The target is a DUF4810 domain-containing protein from Porphyromonadaceae: MKFTYTAAALLLFTGLLSSCGSSPALYSWGDYEQTAYAVAQNPTPERLRALGIVYEKLITQPEGLRKMPPPGLCAEYGYLLAKQGDTERGVKLLEKEAELYPESAVFVRRLIKQLKK

The starting design is a 71-residue minibinder: MSKKEELSKKIEELMEKLKRIGAPYFKRLILDLFNIFENEELSEEDLEDLVEIFEDYIEFMEKFKKKAENQ

Predicted structure:
Amino acid sequence: MKFTYTAAALLLFTGLLSSCGSSPALYSWGDYEQTAYAVAQNPTPERLRALGIVYEKLITQPEGLRKMPPPGLCAEYGYLLAKQGDTERGVKLLEKEAELYPESAVFVRRLIKQLKK
Amino acid sequence: MSKKEELSKKIEELMEKLKRIGAPYFKRLILDLFNIFENEELSEEDLEDLVEIFEDYIEFMEKFKKKAENQ
Repeated sequence: MKFTYTAAALLLFTGLLSSCGSSPALYSWGDYEQTAYAVAQNPTPERLRALGIVYEKLITQPEGLRKMPPPGLCAEYGYLLAKQGDTERGVKLLEKEAELYPESAVFVRRLIKQLKK
Repeated sequence: MSKKEELSKKIEELMEKLKRIGAPYFKRLILDLFNIFENEELSEEDLEDLVEIFEDYIEFMEKFKKKAENQ
């Protein structure tokens, strides 16, 4: 039984919902919140496929004031692909994350090290 | 207290800190790491790696927040 999983997911998503959005957003998240929440509740193949589509759209067609994928999106997709066995594409996406957001480079490189074990 | 118990307590503290401050970026990945800690049997090495991963993430959040405040 995975109740702690659901509680952790709700707490993290509640933090995002506290953001009051009257100002133009630096990043567009599209359908990320509801799609990622559905995967957190039950990671079915259909829900994982839907999340992959959201990642692809946000990475290839970024919107918001910066016209960039939100911080972490490339890394999340890369990590997902690596866990599904596509380590080569996964690492490339993690490297793109560090290029887009140099602040994350130490964290992202540690993730790459973990994935190559 | 064993080394694994010490590492697990440290991870619990880091996870509570993340829940308190929020993790709006890398959210799905952070949730996956929470799940791994809570539901899988981890070696001492895996626990050490997880401590370092969470510490590095918190440092990223601090740096990114500081950059946003200076813009």

The site offers nonpolar surface at the target's Pro71, Tyr79, Phe107 and Leu111, among the charges of Glu76, Glu103, Arg110 and Lys117. The binder meets it with its second and third helices and the loop before them. Every structure and outcome here is a computed prediction, and nothing has been measured.

## Trial 1: Phe60→Met

Would the Phe60→Met variant outcompete the starting design? Yes, it is predicted to. In the third helix, Phe60 rests against the target's Glu103 and Ser104, whereas methionine touches Ser104 and Phe107. A flexible, nonpolar chain may suit that aromatic neighbour, though the whole pose also shifts. This variant becomes the baseline, the design that trials build on until another beats it.

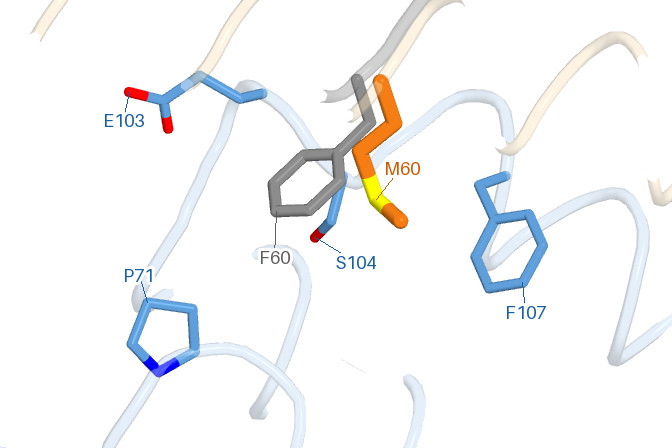
Phe60→Met, with the old side chain gray, the new one orange, and target Pro71, Glu103, Ser104 and Phe107 blue. The close-ups each come from a single predicted structure, whose polar contacts are dashed; the text counts only contacts that most of the models share.

## Trial 2: Lys27→Gln

Which way does affinity move with Lys27→Gln? In the prediction, it stays put, and so does the baseline. At the start of the second helix, either residue hydrogen-bonds to the target's Glu76 through the backbone, so the positive charge seems dispensable.

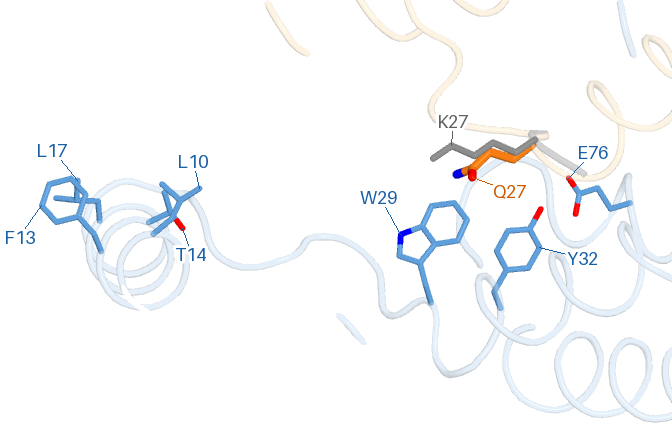
Lys27→Gln beside target Trp29, Tyr32 and Glu76.

## Trial 3: Ile53→Glu and Tyr57→Lys

Are Ile53→Glu and Tyr57→Lys together harmful or helpful to the complex? Very harmful, the prediction says. Both original third-helix residues lie against the target's Phe107, and Ile53 also meets its Arg110 and Leu111. The variant cannot be placed reliably. Burying charges on this largely nonpolar patch is probably costly, but neither replacement can be blamed alone.

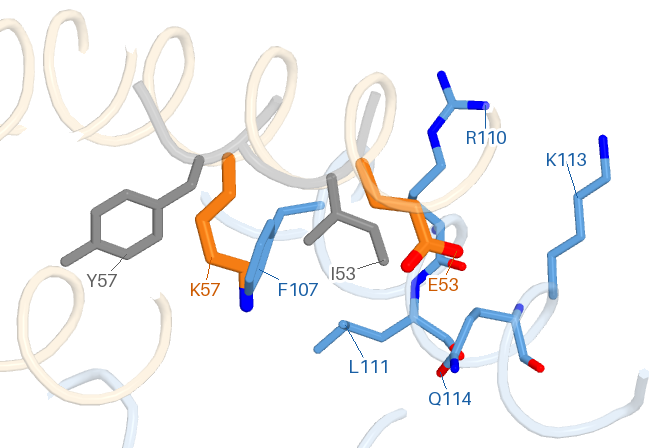
Ile53→Glu and Tyr57→Lys overlaid on the baseline pose, near target Phe107, Arg110 and Leu111.

## Trial 4: Leu31→Tyr

Suppose we need a binder at least as good as the baseline: does Leu31→Tyr clear that bar? Yes, it is predicted to match it. Leu31, in the second helix, has no stable contact with the target. Tyrosine reaches the target's Ala40 to no evident benefit, and a tie is not carried forward.

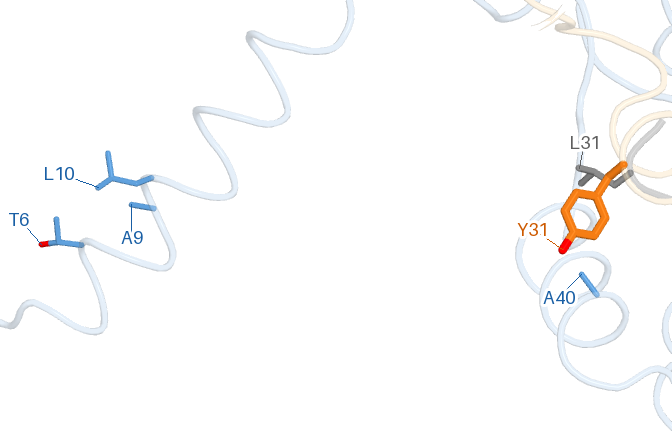
Leu31→Tyr with target Thr6, Ala9, Leu10 and Ala40.

## Trial 5: Lys27→Ile

Does the Lys27→Ile variant gain or lose affinity? It loses a great deal of predicted affinity. Lysine's backbone bonds to the target's Glu76, but with isoleucine no dependable pose emerges. Since glutamine is tolerated, lost charge is an unlikely cause. A greasy side chain that branches next to the backbone may unsettle the start of this helix.

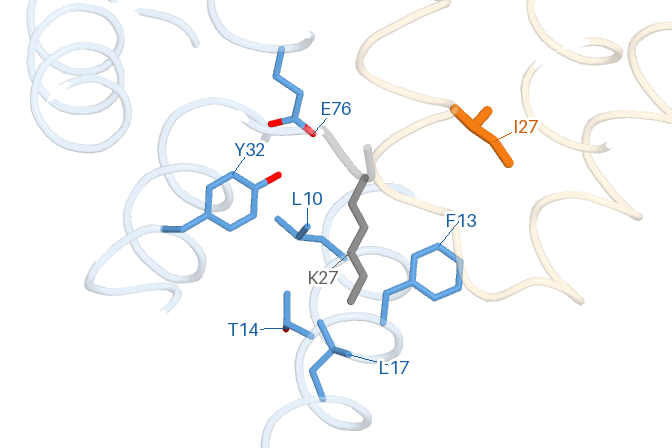
Lys27→Ile overlaid on the baseline pose, near target Phe13, Tyr32 and Glu76.

## Trial 6: Asp56→Tyr

Would Asp56→Tyr beat the baseline in a contest for the target? Plausibly not; they are modelled as evenly matched. In the third helix, Asp56 touches the target's Phe107 and forms a salt bridge with its Arg110. Tyrosine lies against both and against target Val106, while the binder's Asp49 picks up a bridge to Arg110, perhaps balancing the loss.

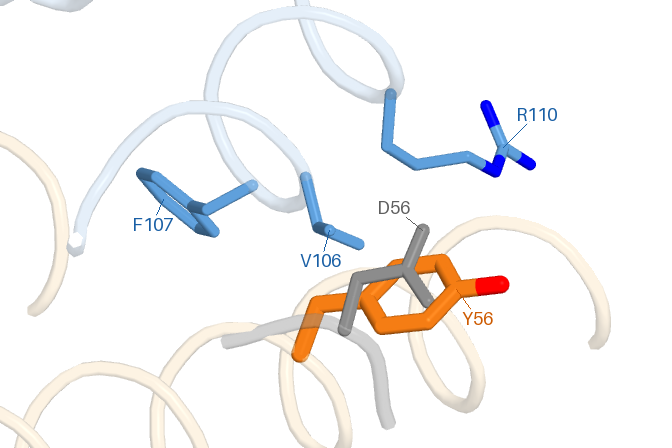
Asp56→Tyr beside target Val106, Phe107 and Arg110.

## Trial 7: Phe64→Ile

In which direction does Phe64→Ile send affinity? Sharply downward, as computed. Late in the third helix, the Phe64 ring spans the target's Pro71, Tyr101 and Glu103. Isoleucine keeps only Glu103, and the binder's Phe26 also loses touch with Pro71. Being nonpolar is apparently insufficient without the ring's reach.

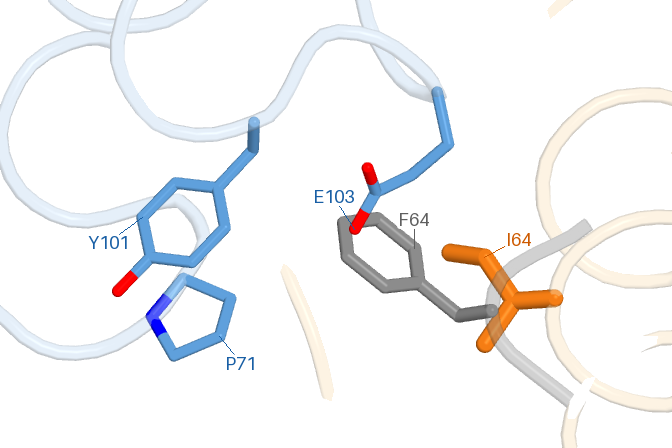
Phe64→Ile beside target Pro71, Tyr101 and Glu103.

## Trial 8: Phe64→Asn

Does Phe64→Asn help or harm the complex? It is predicted to do great harm. Small, polar asparagine likewise retains the target's Glu103 and loses its Pro71 and Tyr101. The same loss with such different chemistry suggests that the large, flat ring is what matters.

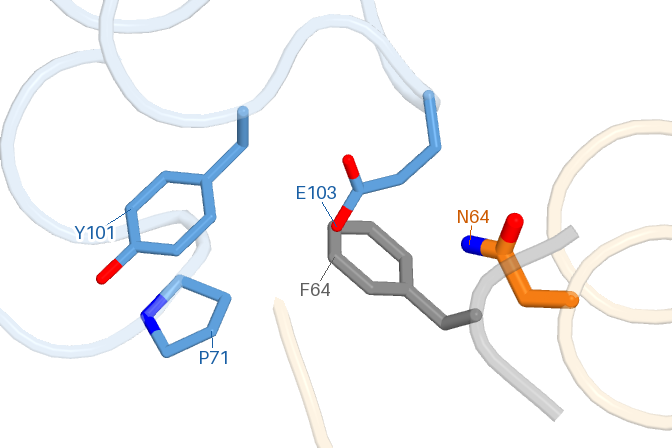
Phe64→Asn beside target Pro71, Tyr101 and Glu103.

## Trial 9: Asp49→His and Glu52→Lys

Is a variant with Asp49→His and Glu52→Lys at least as good as the baseline? Yes, their expected binding is about equal. These third-helix acids form salt bridges with the target's Lys117 and Arg110, respectively. Histidine only grazes target Gln114 and Lys117, and lysine stays against Arg110 despite their like charges. The bridges may be worth little, as is common near solvent, though a new contact between binder Leu29 and target Leu111 could compensate.

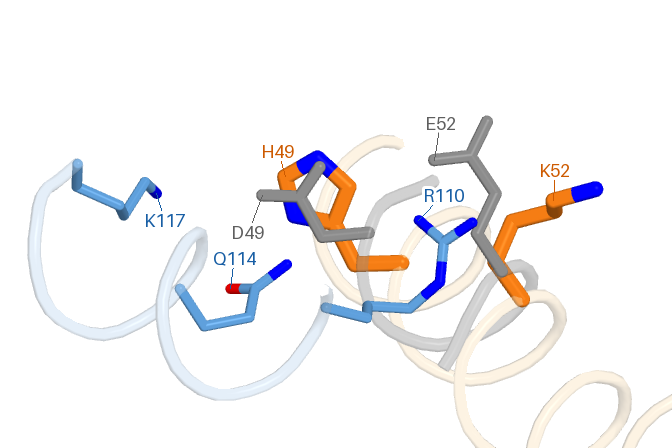
Asp49→His and Glu52→Lys with target Arg110, Gln114 and Lys117.

## Trial 10: Asp56→Pro

Would the Asp56→Pro variant outcompete the baseline? No, it is predicted to lose badly. Aspartate sits against the target's Phe107 and Arg110, whereas the proline variant has no trustworthy placement. Tyrosine manages without the salt bridge here, so the likelier trouble is that proline, lacking a backbone amide hydrogen, disrupts the third helix.

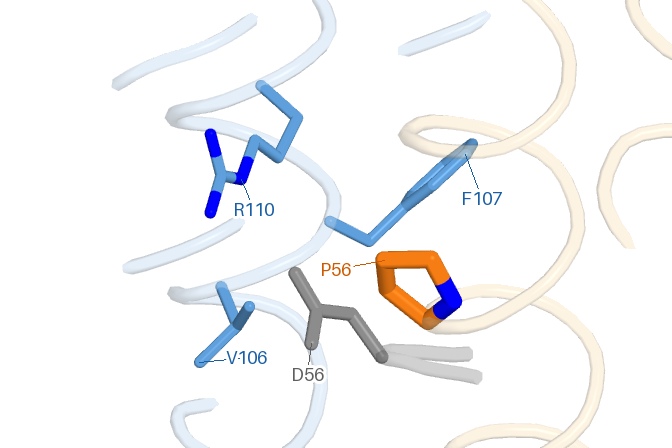
Asp56→Pro overlaid on the baseline pose, near target Val106, Phe107 and Arg110.

## Trial 11: Leu29→Phe and Phe64→Asp

Where does affinity go with Leu29→Phe and Phe64→Asp? Far downward, by prediction. Leu29, in the second helix, nestles against the target's Glu76, Tyr79 and Phe107, and the variant's pose is too uncertain to show new contacts. Removing the binder's Phe64 ring could explain the fall by itself, so the effect of phenylalanine at 29 remains unknown.

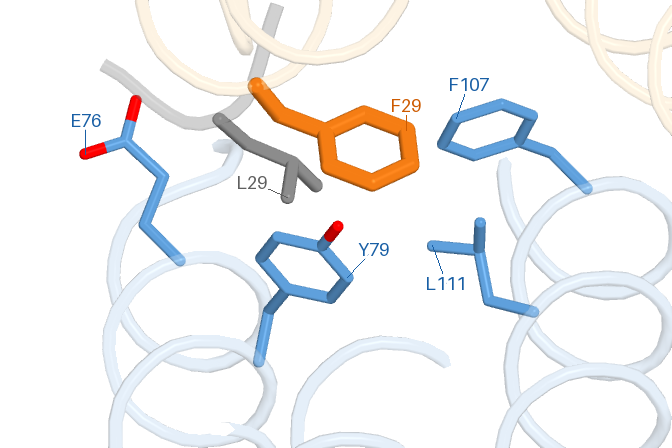
Leu29→Phe with target Glu76, Tyr79, Phe107 and Leu111.

## Trial 12: Leu18→Ile

Is Leu18→Ile harmful or helpful? It helps the modelled complex, and this variant becomes the baseline. Neither side chain at this first-helix position keeps in contact with the target. Elsewhere, binder Arg28 settles against target Glu76, while backbone hydrogen bonds from binder Arg28 to target Tyr32 and binder Leu29 to target Glu76 disappear. These contacts do not explain the gain.

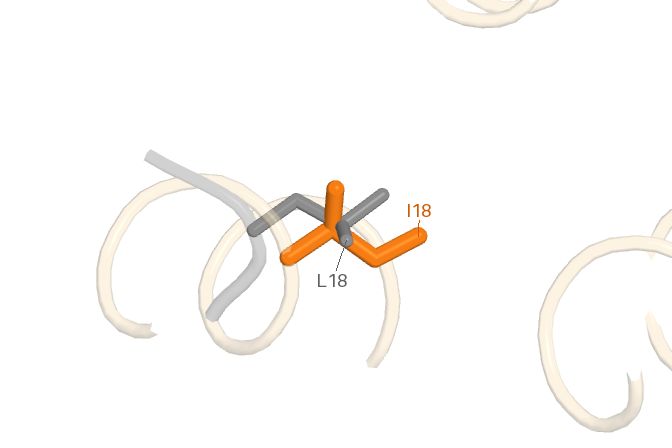
Leu18→Ile, with no target residue near enough to draw.

## Trial 13: Leu29→Ile and Ile53→Leu

Do Leu29→Ile and Ile53→Leu together meet the bar the baseline sets? Yes, they are predicted to surpass it, and both are carried forward. Position 29 keeps the target's Ala75, Glu76, Tyr79, Phe107 and Leu111 as neighbours. Position 53 trades target Gln114 for Phe107 while retaining Arg110 and Leu111, and binder Asp32 gains a hydrogen bond to target Tyr79. The nonpolar surfaces may fit better, but the credit belongs to the pair.

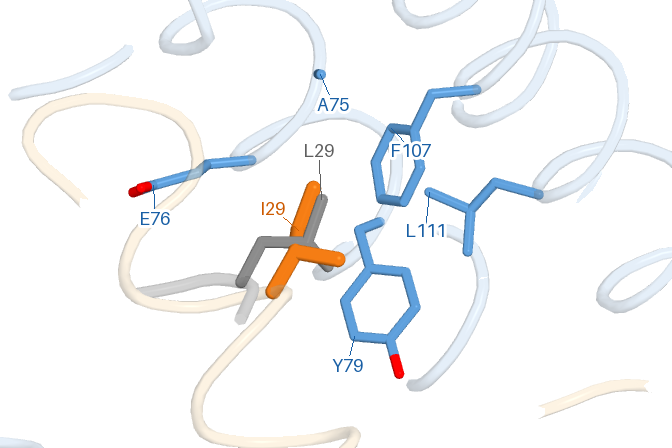
Leu29→Ile among target Ala75, Glu76, Tyr79, Phe107 and Leu111.

## Trial 14: Ile29→Val

Is affinity gained or lost with Ile29→Val? Neither; computed affinity is about unchanged. The shorter valine gives up the target's Ala75 but still reaches its Glu76, Tyr79, Phe107 and Leu111, which appears to be enough.

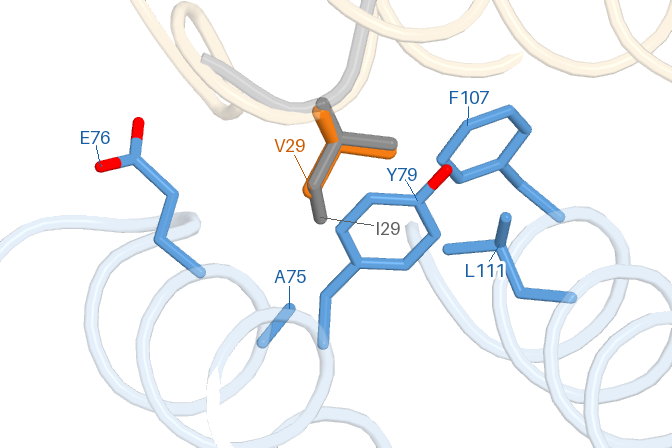
Ile29→Val among target Ala75, Glu76, Tyr79, Phe107 and Leu111.

## Trial 15: Arg28→Leu

Would Arg28→Leu win the target from the baseline? Plausibly not; the predictions are about level. In the second helix, leucine touches the target's Ala36 instead of its Leu51, and preserves both packing and the backbone hydrogen bond with target Glu76. Arginine's charge therefore seems unnecessary.

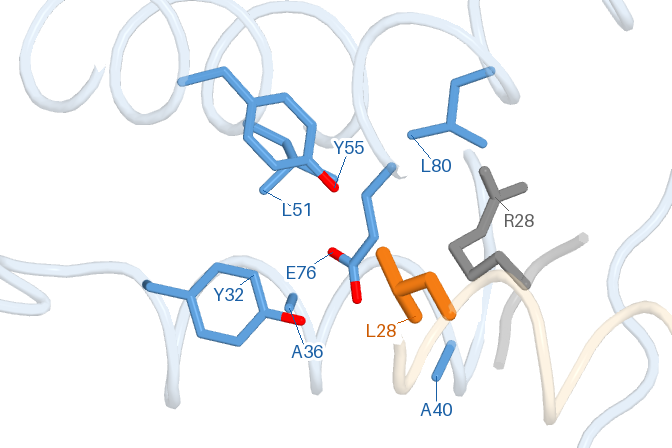
Arg28→Leu near target Tyr32, Ala36, Leu51 and Glu76.

## Trial 16: Lys67→Asn

Which way does Lys67→Asn move affinity? Essentially nowhere, according to the prediction. Near the end of the third helix, lysine's salt bridge with the target's Glu103 gives way to a hydrogen bond and packing with the same residue. A neutral polar partner apparently serves as well.

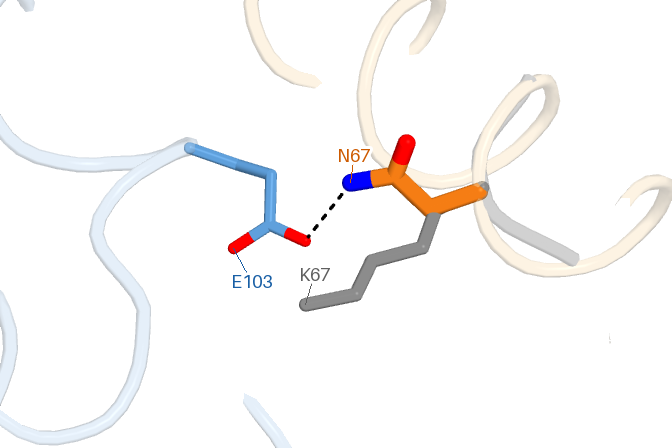
Lys67→Asn beside target Glu103, with the baseline binder overlaid on the variant's pose.

## The design and its target

The best design overall carries Leu18→Ile, Leu29→Ile, Ile53→Leu and Phe60→Met, and is predicted to bind far better than the starting design: MSKKEELSKKIEELMEKIKRIGAPYFKRIILDLFNIFENEELSEEDLEDLVELFEDYIEMMEKFKKKAENQ

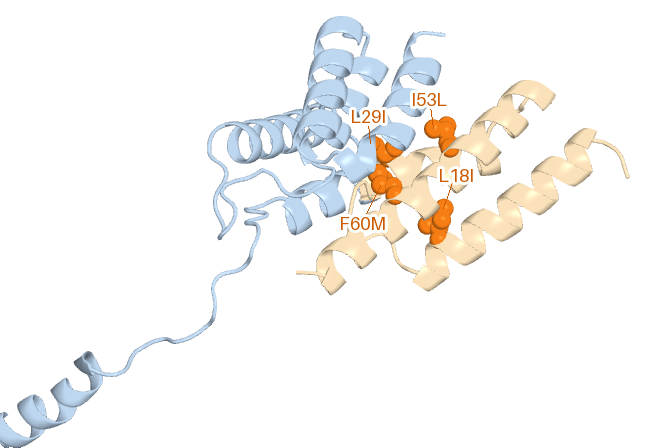
The whole final complex, with the target pale blue, the binder pale orange, and side chains that differ from the start as orange spheres.

What does this target want from a binder? The predictions favor nonpolar cover for the patch around its Phe107 and Leu111, supplied by the binder's Phe26, Ile29, Leu53, Tyr57 and Met60. Valine also serves at 29, and methionine is preferred to phenylalanine at 60. They favor a large ring at binder position 64, reaching the target's Pro71 and Tyr101, and, for unclear reasons, isoleucine at 18.

The binder's charges look more negotiable. Positions 27 and 28 hold the target's Glu76 through the backbone, and the salt bridges from 49 and 52, from 56 or from 67 can give way to other contacts at little predicted cost. The predictions warn against isoleucine at 27, proline at 56, smaller side chains at 64, and charges placed together at 53 and 57.